The binder covered a mixed surface on a bacterial MerR HTH regulatory family protein: exposed tyrosine, leucine and proline side chains among many arginines and lysines, spread over strands, helices and loops. The 90-residue minibinder met it with two helices and its N-terminal segment. Nothing was measured in the lab; all structures and outcomes were computed.

Target: MGRRHPDYRRIKLHRTYTIAELVGQFDVHANTIRKWRREGLETVDDRRPALFHGSTVRAFLTGRRESAKKPTGPGRIYCLPCREPKTPAGGMVDYRPETATGGKLEGLCPDCSRLIVRYVSRAQLPTITAGLDVQFTHA

Starting design: QDNDLLISYIEVDEENGYADLFASKEYSAAFLDFALKEFAKEAKDNGADIEVKYVSDDDYYVKYRTANEEDAEEFEDFIDFTYPDWLDYQ

Folding the sequences together gives this model.
Amino acid sequence: MGRRHPDYRRIKLHRTYTIAELVGQFDVHANTIRKWRREGLETVDDRRPALFHGSTVRAFLTGRRESAKKPTGPGRIYCLPCREPKTPAGGMVDYRPETATGGKLEGLCPDCSRLIVRYVSRAQLPTITAGLDVQFTHA
Amino acid sequence: QDNDLLISYIEVDEENGYADLFASKEYSAAFLDFALKEFAKEAKDNGADIEVKYVSDDDYYVKYRTANEEDAEEFEDFIDFTYPDWLDYQ
Repeated sequence: MGRRHPDYRRIKLHRTYTIAELVGQFDVHANTIRKWRREGLETVDDRRPALFHGSTVRAFLTGRRESAKKPTGPGRIYCLPCREPKTPAGGMVDYRPETATGGKLEGLCPDCSRLIVRYVSRAQLPTITAGLDVQFTHA
Repeated sequence: QDNDLLISYIEVDEENGYADLFASKEYSAAFLDFALKEFAKEAKDNGADIEVKYVSDDDYYVKYRTANEEDAEEFEDFIDFTYPDWLDYQ
């Protein structure tokens, strides 16, 4: 079955929520809310029952979405089937220029053997390919 | 409205058997057009049976449709990991 992403569009900023109300709002298990507490979702105070200000919940969920957008980093190319960045097989990539200022890096995923591709500017090429064996190819 | 702060989100229509990805125009129209074309090319080059269709847009989001939630999530990940590189590539 598919999973649901929390839809913070329905949170009222100036209201407080209990765990049960967040469970109903987002259709998630209460343990998910407790996990969010461990991950940094703050309560209004230290009293029981735990209460969450709507603006705090929205900021937390918005921050999680933004922090999930991570740069691939040097020496790696994102592999779609594996859903994570990979160091290309053998540390080897081909660079194919596409414009005067940039092109494509192509390599193979070491785990699934799929072709993996990353677009890079010529200016960033040395940084992005640090530690890789780069073969330049011509159009 | 306060709830429109998501950079992207997915709605699953289980009754009709598809999923929709809503991607914020904060990514820019140029990037989203690039991403759709490159995702389709990469899927084809790798023999993946994944299709992402542009459906519509409004003032805030572009709407894409896929056969299921997993395919929408894969396109969403492609966007997230490609956008920083695309900004530098420009």

Each trial applied mutations to the incumbent, the best binder so far.

## Trial 1

Leu5Phe/Tyr89Phe was predicted to destabilize the complex. Binder Leu5, in a loop, had grazed target Tyr8 and Arg58, while Tyr89 in helix 2 lay against target Gly102, Gly103 and Tyr119. The variant could not be placed reliably, and the effect of losing the tyrosine hydroxyl could not be separated from that of enlarging the loop residue.

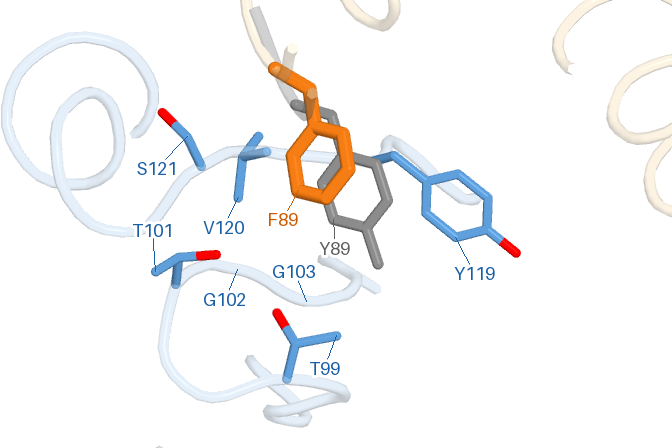
Tyr89Phe overlaid on the earlier pose near target Gly102, Gly103 and Tyr119, with the old side chain gray, the new one orange and target residues blue. Throughout, dashed lines are the polar contacts of just the one model drawn; the text goes by what most predictions agree on, which may be fewer bonds.

## Trial 2

Ala48Leu/Glu74Ala gave a predicted gain and became the incumbent. In helix 2, Glu74 had rested on target Leu80; Ala74 instead met target Arg83 and made a backbone hydrogen bond to target Tyr78. Binder loop residue 48 lost its faint contact with target Arg114 and found no steady partner. The smaller residue at 74 may have let the helix settle into the shifted pose, though neither mutation was tested alone.

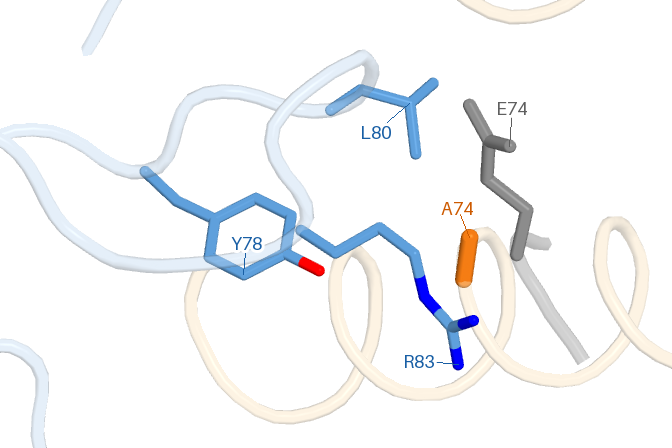
Glu74Ala with target Tyr78, Leu80 and Arg83, the old binder overlaid on the new pose.

## Trial 3

With Glu11Val, predicted binding was much weaker. Glu11, in binder strand 1, had only skimmed target Gly2 and Arg3, and the variant had no dependable pose. Losing a negative charge near a basic surface may have mattered, but such light contacts did not explain so large a loss.

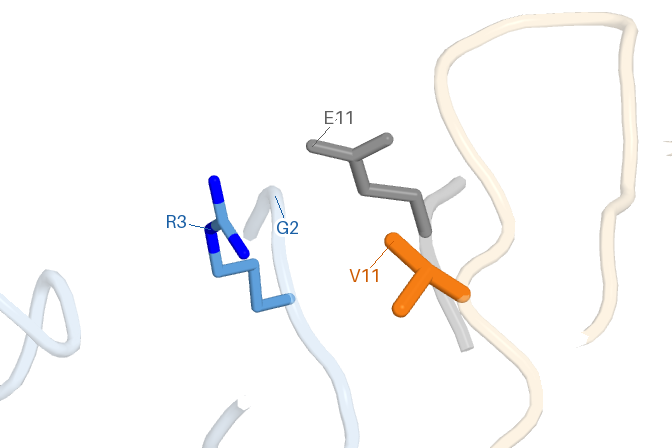
Glu11Val overlaid on the earlier pose beside target Gly2 and Arg3.

## Trial 4

Ile10Trp/Phe78Ser brought a large predicted loss. In strand 1, binder Ile10 had paired backbones with target Arg4 and leaned on target His5. Phe78, in helix 2, had covered target Tyr78 and Leu80. No reliable pose remained; either the bulky tryptophan or the removal of an aromatic ring from that hydrophobic patch could have been responsible.

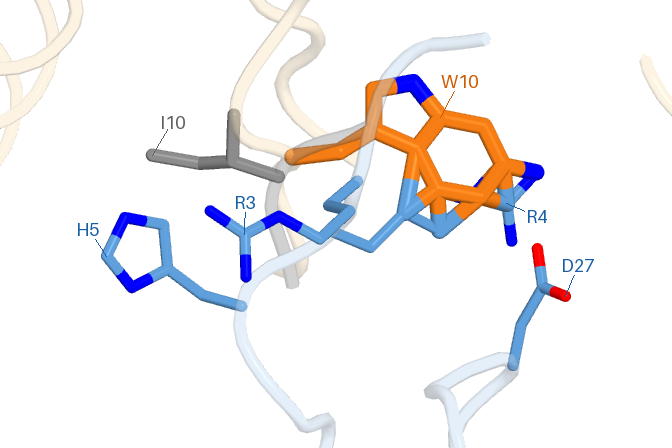
Ile10Trp with target Arg3, Arg4, His5 and Asp27.

## Trial 5

Val12His/Tyr89Met left predicted binding about the same, so the incumbent stayed. Binder position 12, in strand 1, lost its backbone hydrogen bond to target Gly2. Met89 kept the tyrosine's contacts with target Gly102, Tyr119 and Val120, trading Gly103 for Ser121. A flexible hydrophobic chain apparently could stand in for the ring, although the pose shifted and opposing effects might have cancelled.

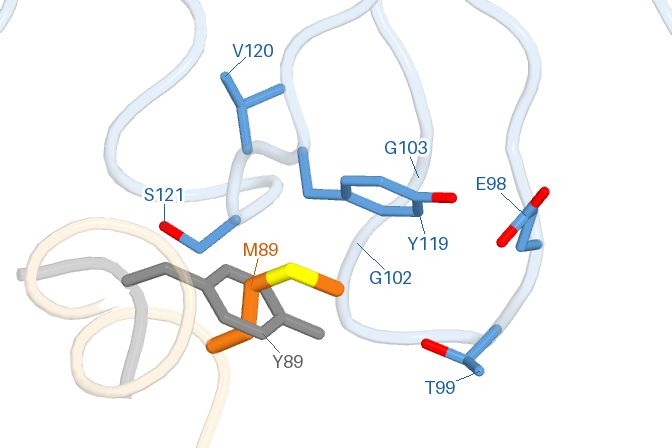
Tyr89Met among target Gly102, Gly103, Tyr119, Val120 and Ser121.

## Trial 6

Glu73Asp made no clear difference to predicted binding and was not kept. Shortening this helix 2 side chain reduced its salt bridge with target Arg83 to a marginal contact. In the shifted pose, binder Asp77 paired with that arginine instead, which plausibly compensated.

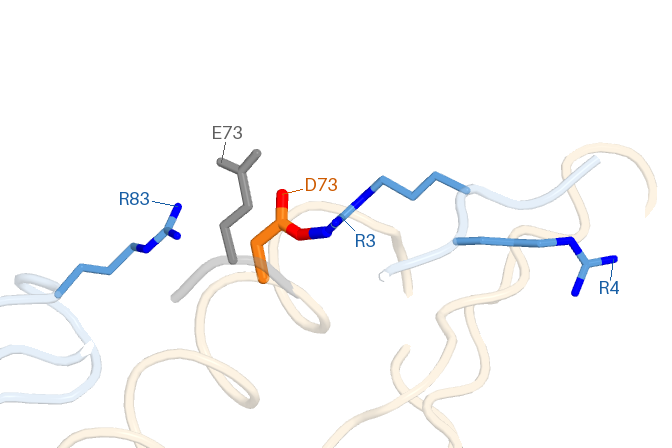
Glu73Asp with target Arg3, Arg4 and Arg83.

## Trial 7

Val12Arg/Asp88Thr was predicted to destabilize the complex severely. Binder Val12 had shared a backbone hydrogen bond with target Gly2, and Asp88 in helix 2 had hydrogen-bonded to target Ser121. The variant's placement was uncertain. Both mutations made the binder more positive, perhaps a poor match for this basic surface, but neither could be singled out.

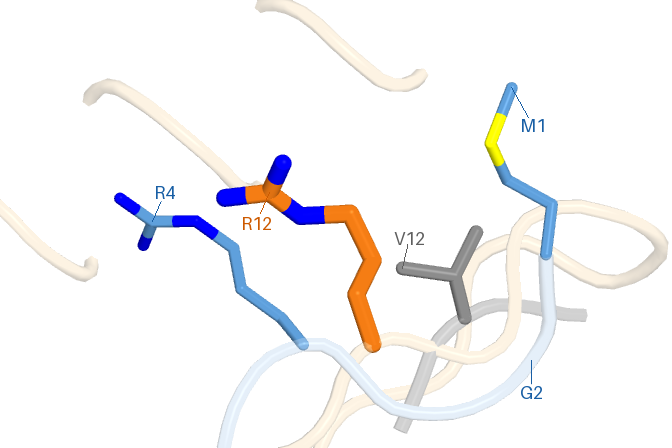
Val12Arg overlaid on the earlier pose near target Met1, Gly2 and Arg4.

## Trial 8

Phe78Asp made predicted binding far weaker. The binder ring that had lain on target Tyr78 and Leu80 became a short carboxylate, and no trustworthy pose emerged. Charged groups are costly to bury against nonpolar side chains. This result, consistent with the earlier serine-containing variant, suggested that position 78 needed hydrophobic bulk.

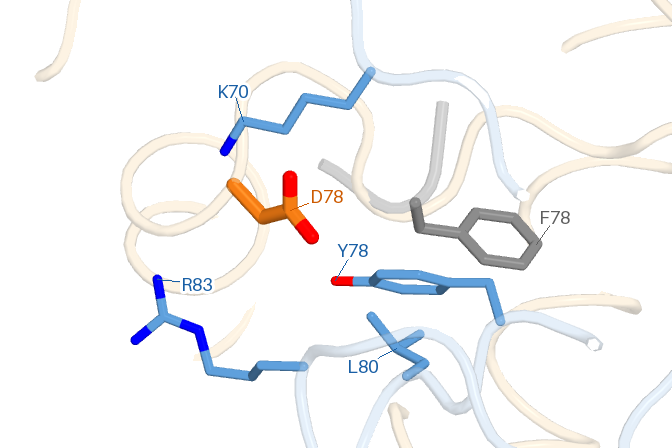
Phe78Asp overlaid on the earlier pose with target Lys70, Tyr78, Leu80 and Arg83.

## Trial 9

Ile7Glu was predicted to stabilize the complex greatly and was carried forward. In the binder's N-terminal loop, isoleucine had only brushed target Arg65, whereas glutamate formed a salt bridge with target Arg64. The pose also shifted, bringing binder Phe39 onto target Leu80 and binder Leu48 onto target Pro81. The new charge pair probably helped, perhaps together with this packing.

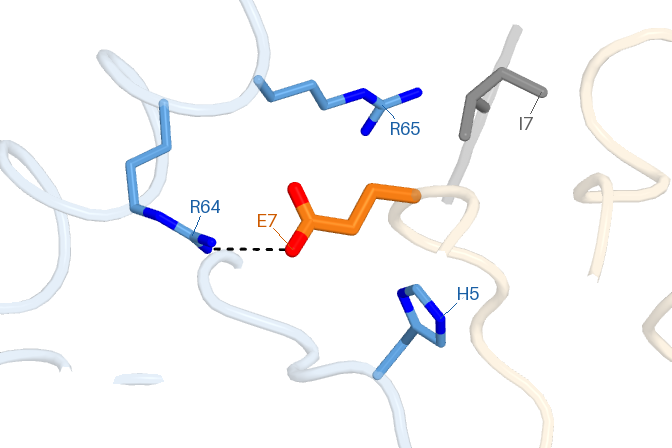
Ile7Glu with target His5, Arg64 and Arg65.

## Trial 10

Glu42Gln/Asp45Gln strengthened predicted binding, and both mutations joined the incumbent. In helix 1, Gln42 stayed at the fringe of target Leu80 and Val117, as glutamate had. Binder position 45, previously without a steady partner, just reached target Leu115. Neutral amides may suit this nonpolar edge better than acids, but the pose moved and these slight contacts left the cause open.

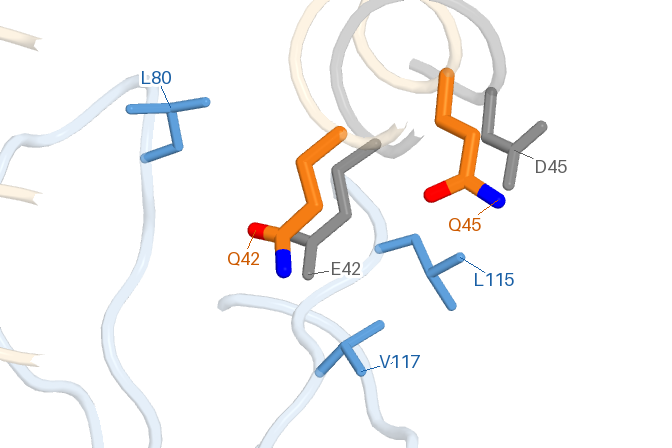
Glu42Gln/Asp45Gln beside target Leu80, Leu115 and Val117.

## Trial 11

For Glu73Leu/Asp77Ser, the predicted loss was large. In helix 2, Asp77 had held a salt bridge with target Arg83, which binder Glu73 by then scarcely reached. Ser77 rested on target Tyr78, and Leu73 had no lasting contact. Removing both acids likely hurt charge pairing, even though binder Asp71 took up the arginine in the shifted pose.

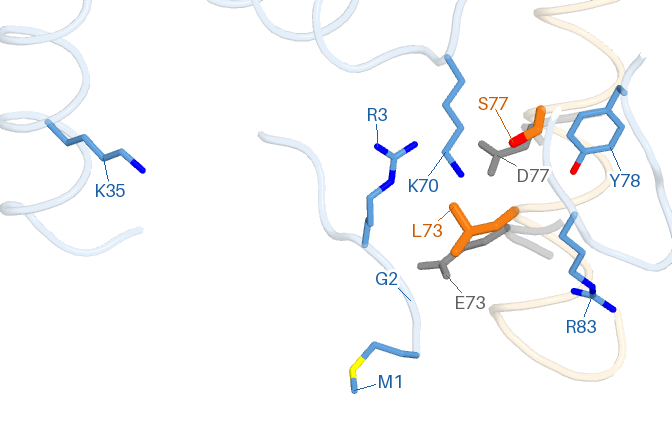
Glu73Leu/Asp77Ser with target Lys35, Lys70, Tyr78 and Arg83.

## Trial 12

Asp80Asn/Phe81Met was predicted to be roughly neutral and was set aside. Binder position 80, in helix 2, remained peripheral near target Ala68. Met81 preserved the phenylalanine's packing against target Tyr78 and Pro85 while losing Lys70, suggesting that nonpolar contact mattered more here than aromaticity.

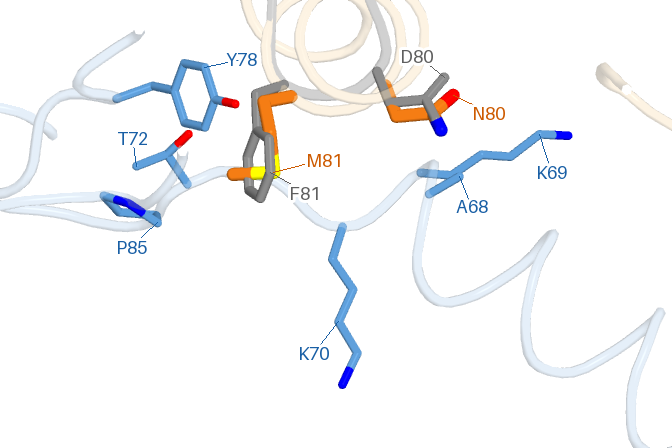
Asp80Asn/Phe81Met with target Ala68, Lys69, Lys70, Tyr78 and Pro85.

## Trial 13

After Asp4Thr/Tyr61Asp, predicted binding was essentially unchanged, and the incumbent stood. Binder loop residue 4 still touched target His5 but shed both a salt bridge with target Arg9 and a like-charge approach to target Asp7, possibly an even trade. Position 61, in binder strand 4, had no steady target contact before or after.

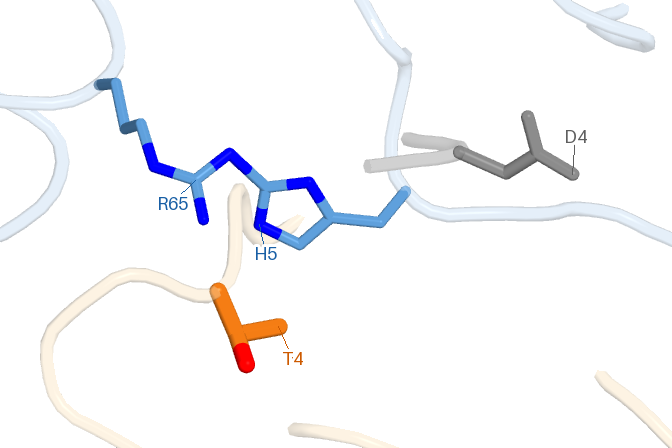
Asp4Thr near target His5 and Arg65, the old binder overlaid on the new pose.

## Trial 14

Asp85Tyr weakened predicted binding. The helix 2 aspartate had both lain against target Arg118 and formed a salt bridge with it. Tyrosine kept the packing and hydrogen-bonded to the backbone of target Arg76 and Tyr78. These bonds apparently did not make up for the missing charge pair and the hydrogen bonds to target Tyr119 and Ser121 lost as the pose shifted.

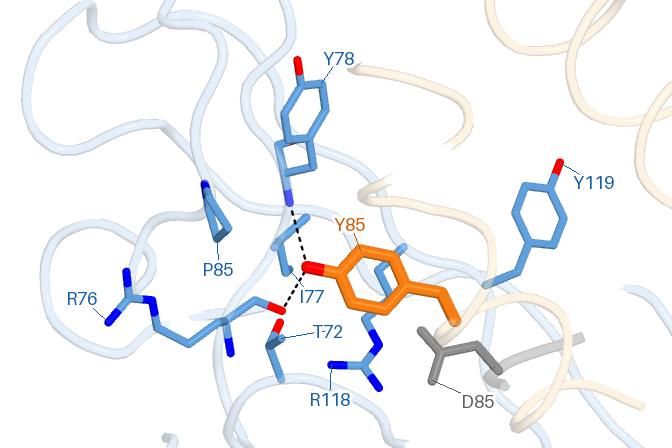
Asp85Tyr with target Arg76, Tyr78 and Arg118.

## Trial 15

Leu6Glu produced no appreciable predicted change and was dropped. This binder loop residue exchanged a glancing contact with target His5 for equally light ones with target Val28 and Thr32. Unlike neighboring Glu7, it formed no salt bridge, suggesting that added negative charge was not enough by itself.

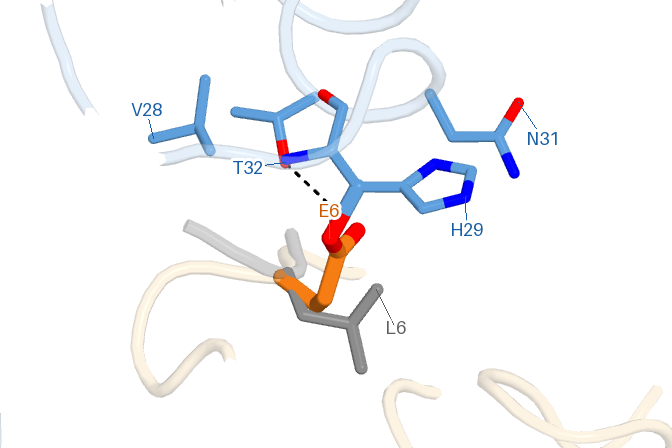
Leu6Glu near target Val28, His29, Asn31 and Thr32, the old binder overlaid on the new pose.

## Trial 16

Asp85Lys was predicted to destabilize the complex sharply. Lysine still lay against target Arg118 and gained a hydrogen bond to target Thr72, but the salt bridge gave way to two adjacent positive charges. Binder Asp88 also lost a hydrogen bond to target Ser121. Repulsion would explain why charge reversal cost more than the neutral tyrosine had.

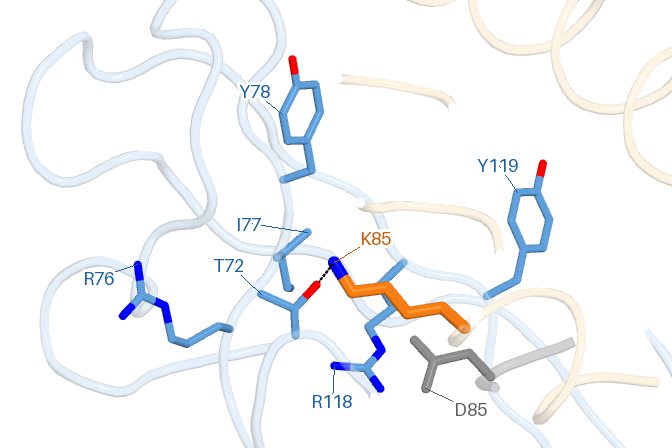
Asp85Lys with target Thr72, Tyr78 and Arg118.

## Final design

The best design carried Ile7Glu/Glu42Gln/Asp45Gln/Ala48Leu/Glu74Ala. Its interface was modelled with confidence, and its predicted binding was far stronger than that of the start.

Final sequence: QDNDLLESYIEVDEENGYADLFASKEYSAAFLDFALKEFAKQAKQNGLDIEVKYVSDDDYYVKYRTANEEDAEAFEDFIDFTYPDWLDYQ

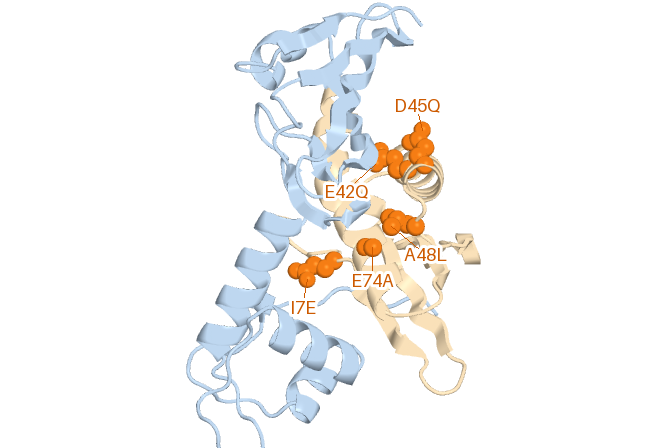
The final complex, with the target pale blue, the binder pale orange and side chains differing from the start as orange spheres.

## What the predictions favored

The predictions favored binder acids placed to meet particular basic residues: Glu7 with target Arg64, Asp85 with target Arg118 and, on less isolated evidence, Asp77 with target Arg83.

They also favored hydrophobic cover from helix 2, most clearly binder Phe78 on target Tyr78. Binder Phe81 and Tyr89 extended that cover to target Pro85 and Tyr119, and methionine appeared tolerable at either position. In helix 1, binder Phe34 and Glu38 met target Tyr119 and binder Phe39 met target Leu80, though none was varied. The binder's Leu48 with Ala74, and Gln42 with Gln45, were supported only as pairs.

The changes to avoid in the binder, by these predictions, were an acid at 78, loss or especially reversal of the charge at 85, removal of the acids at 73 and 77 together, and valine in place of Glu11.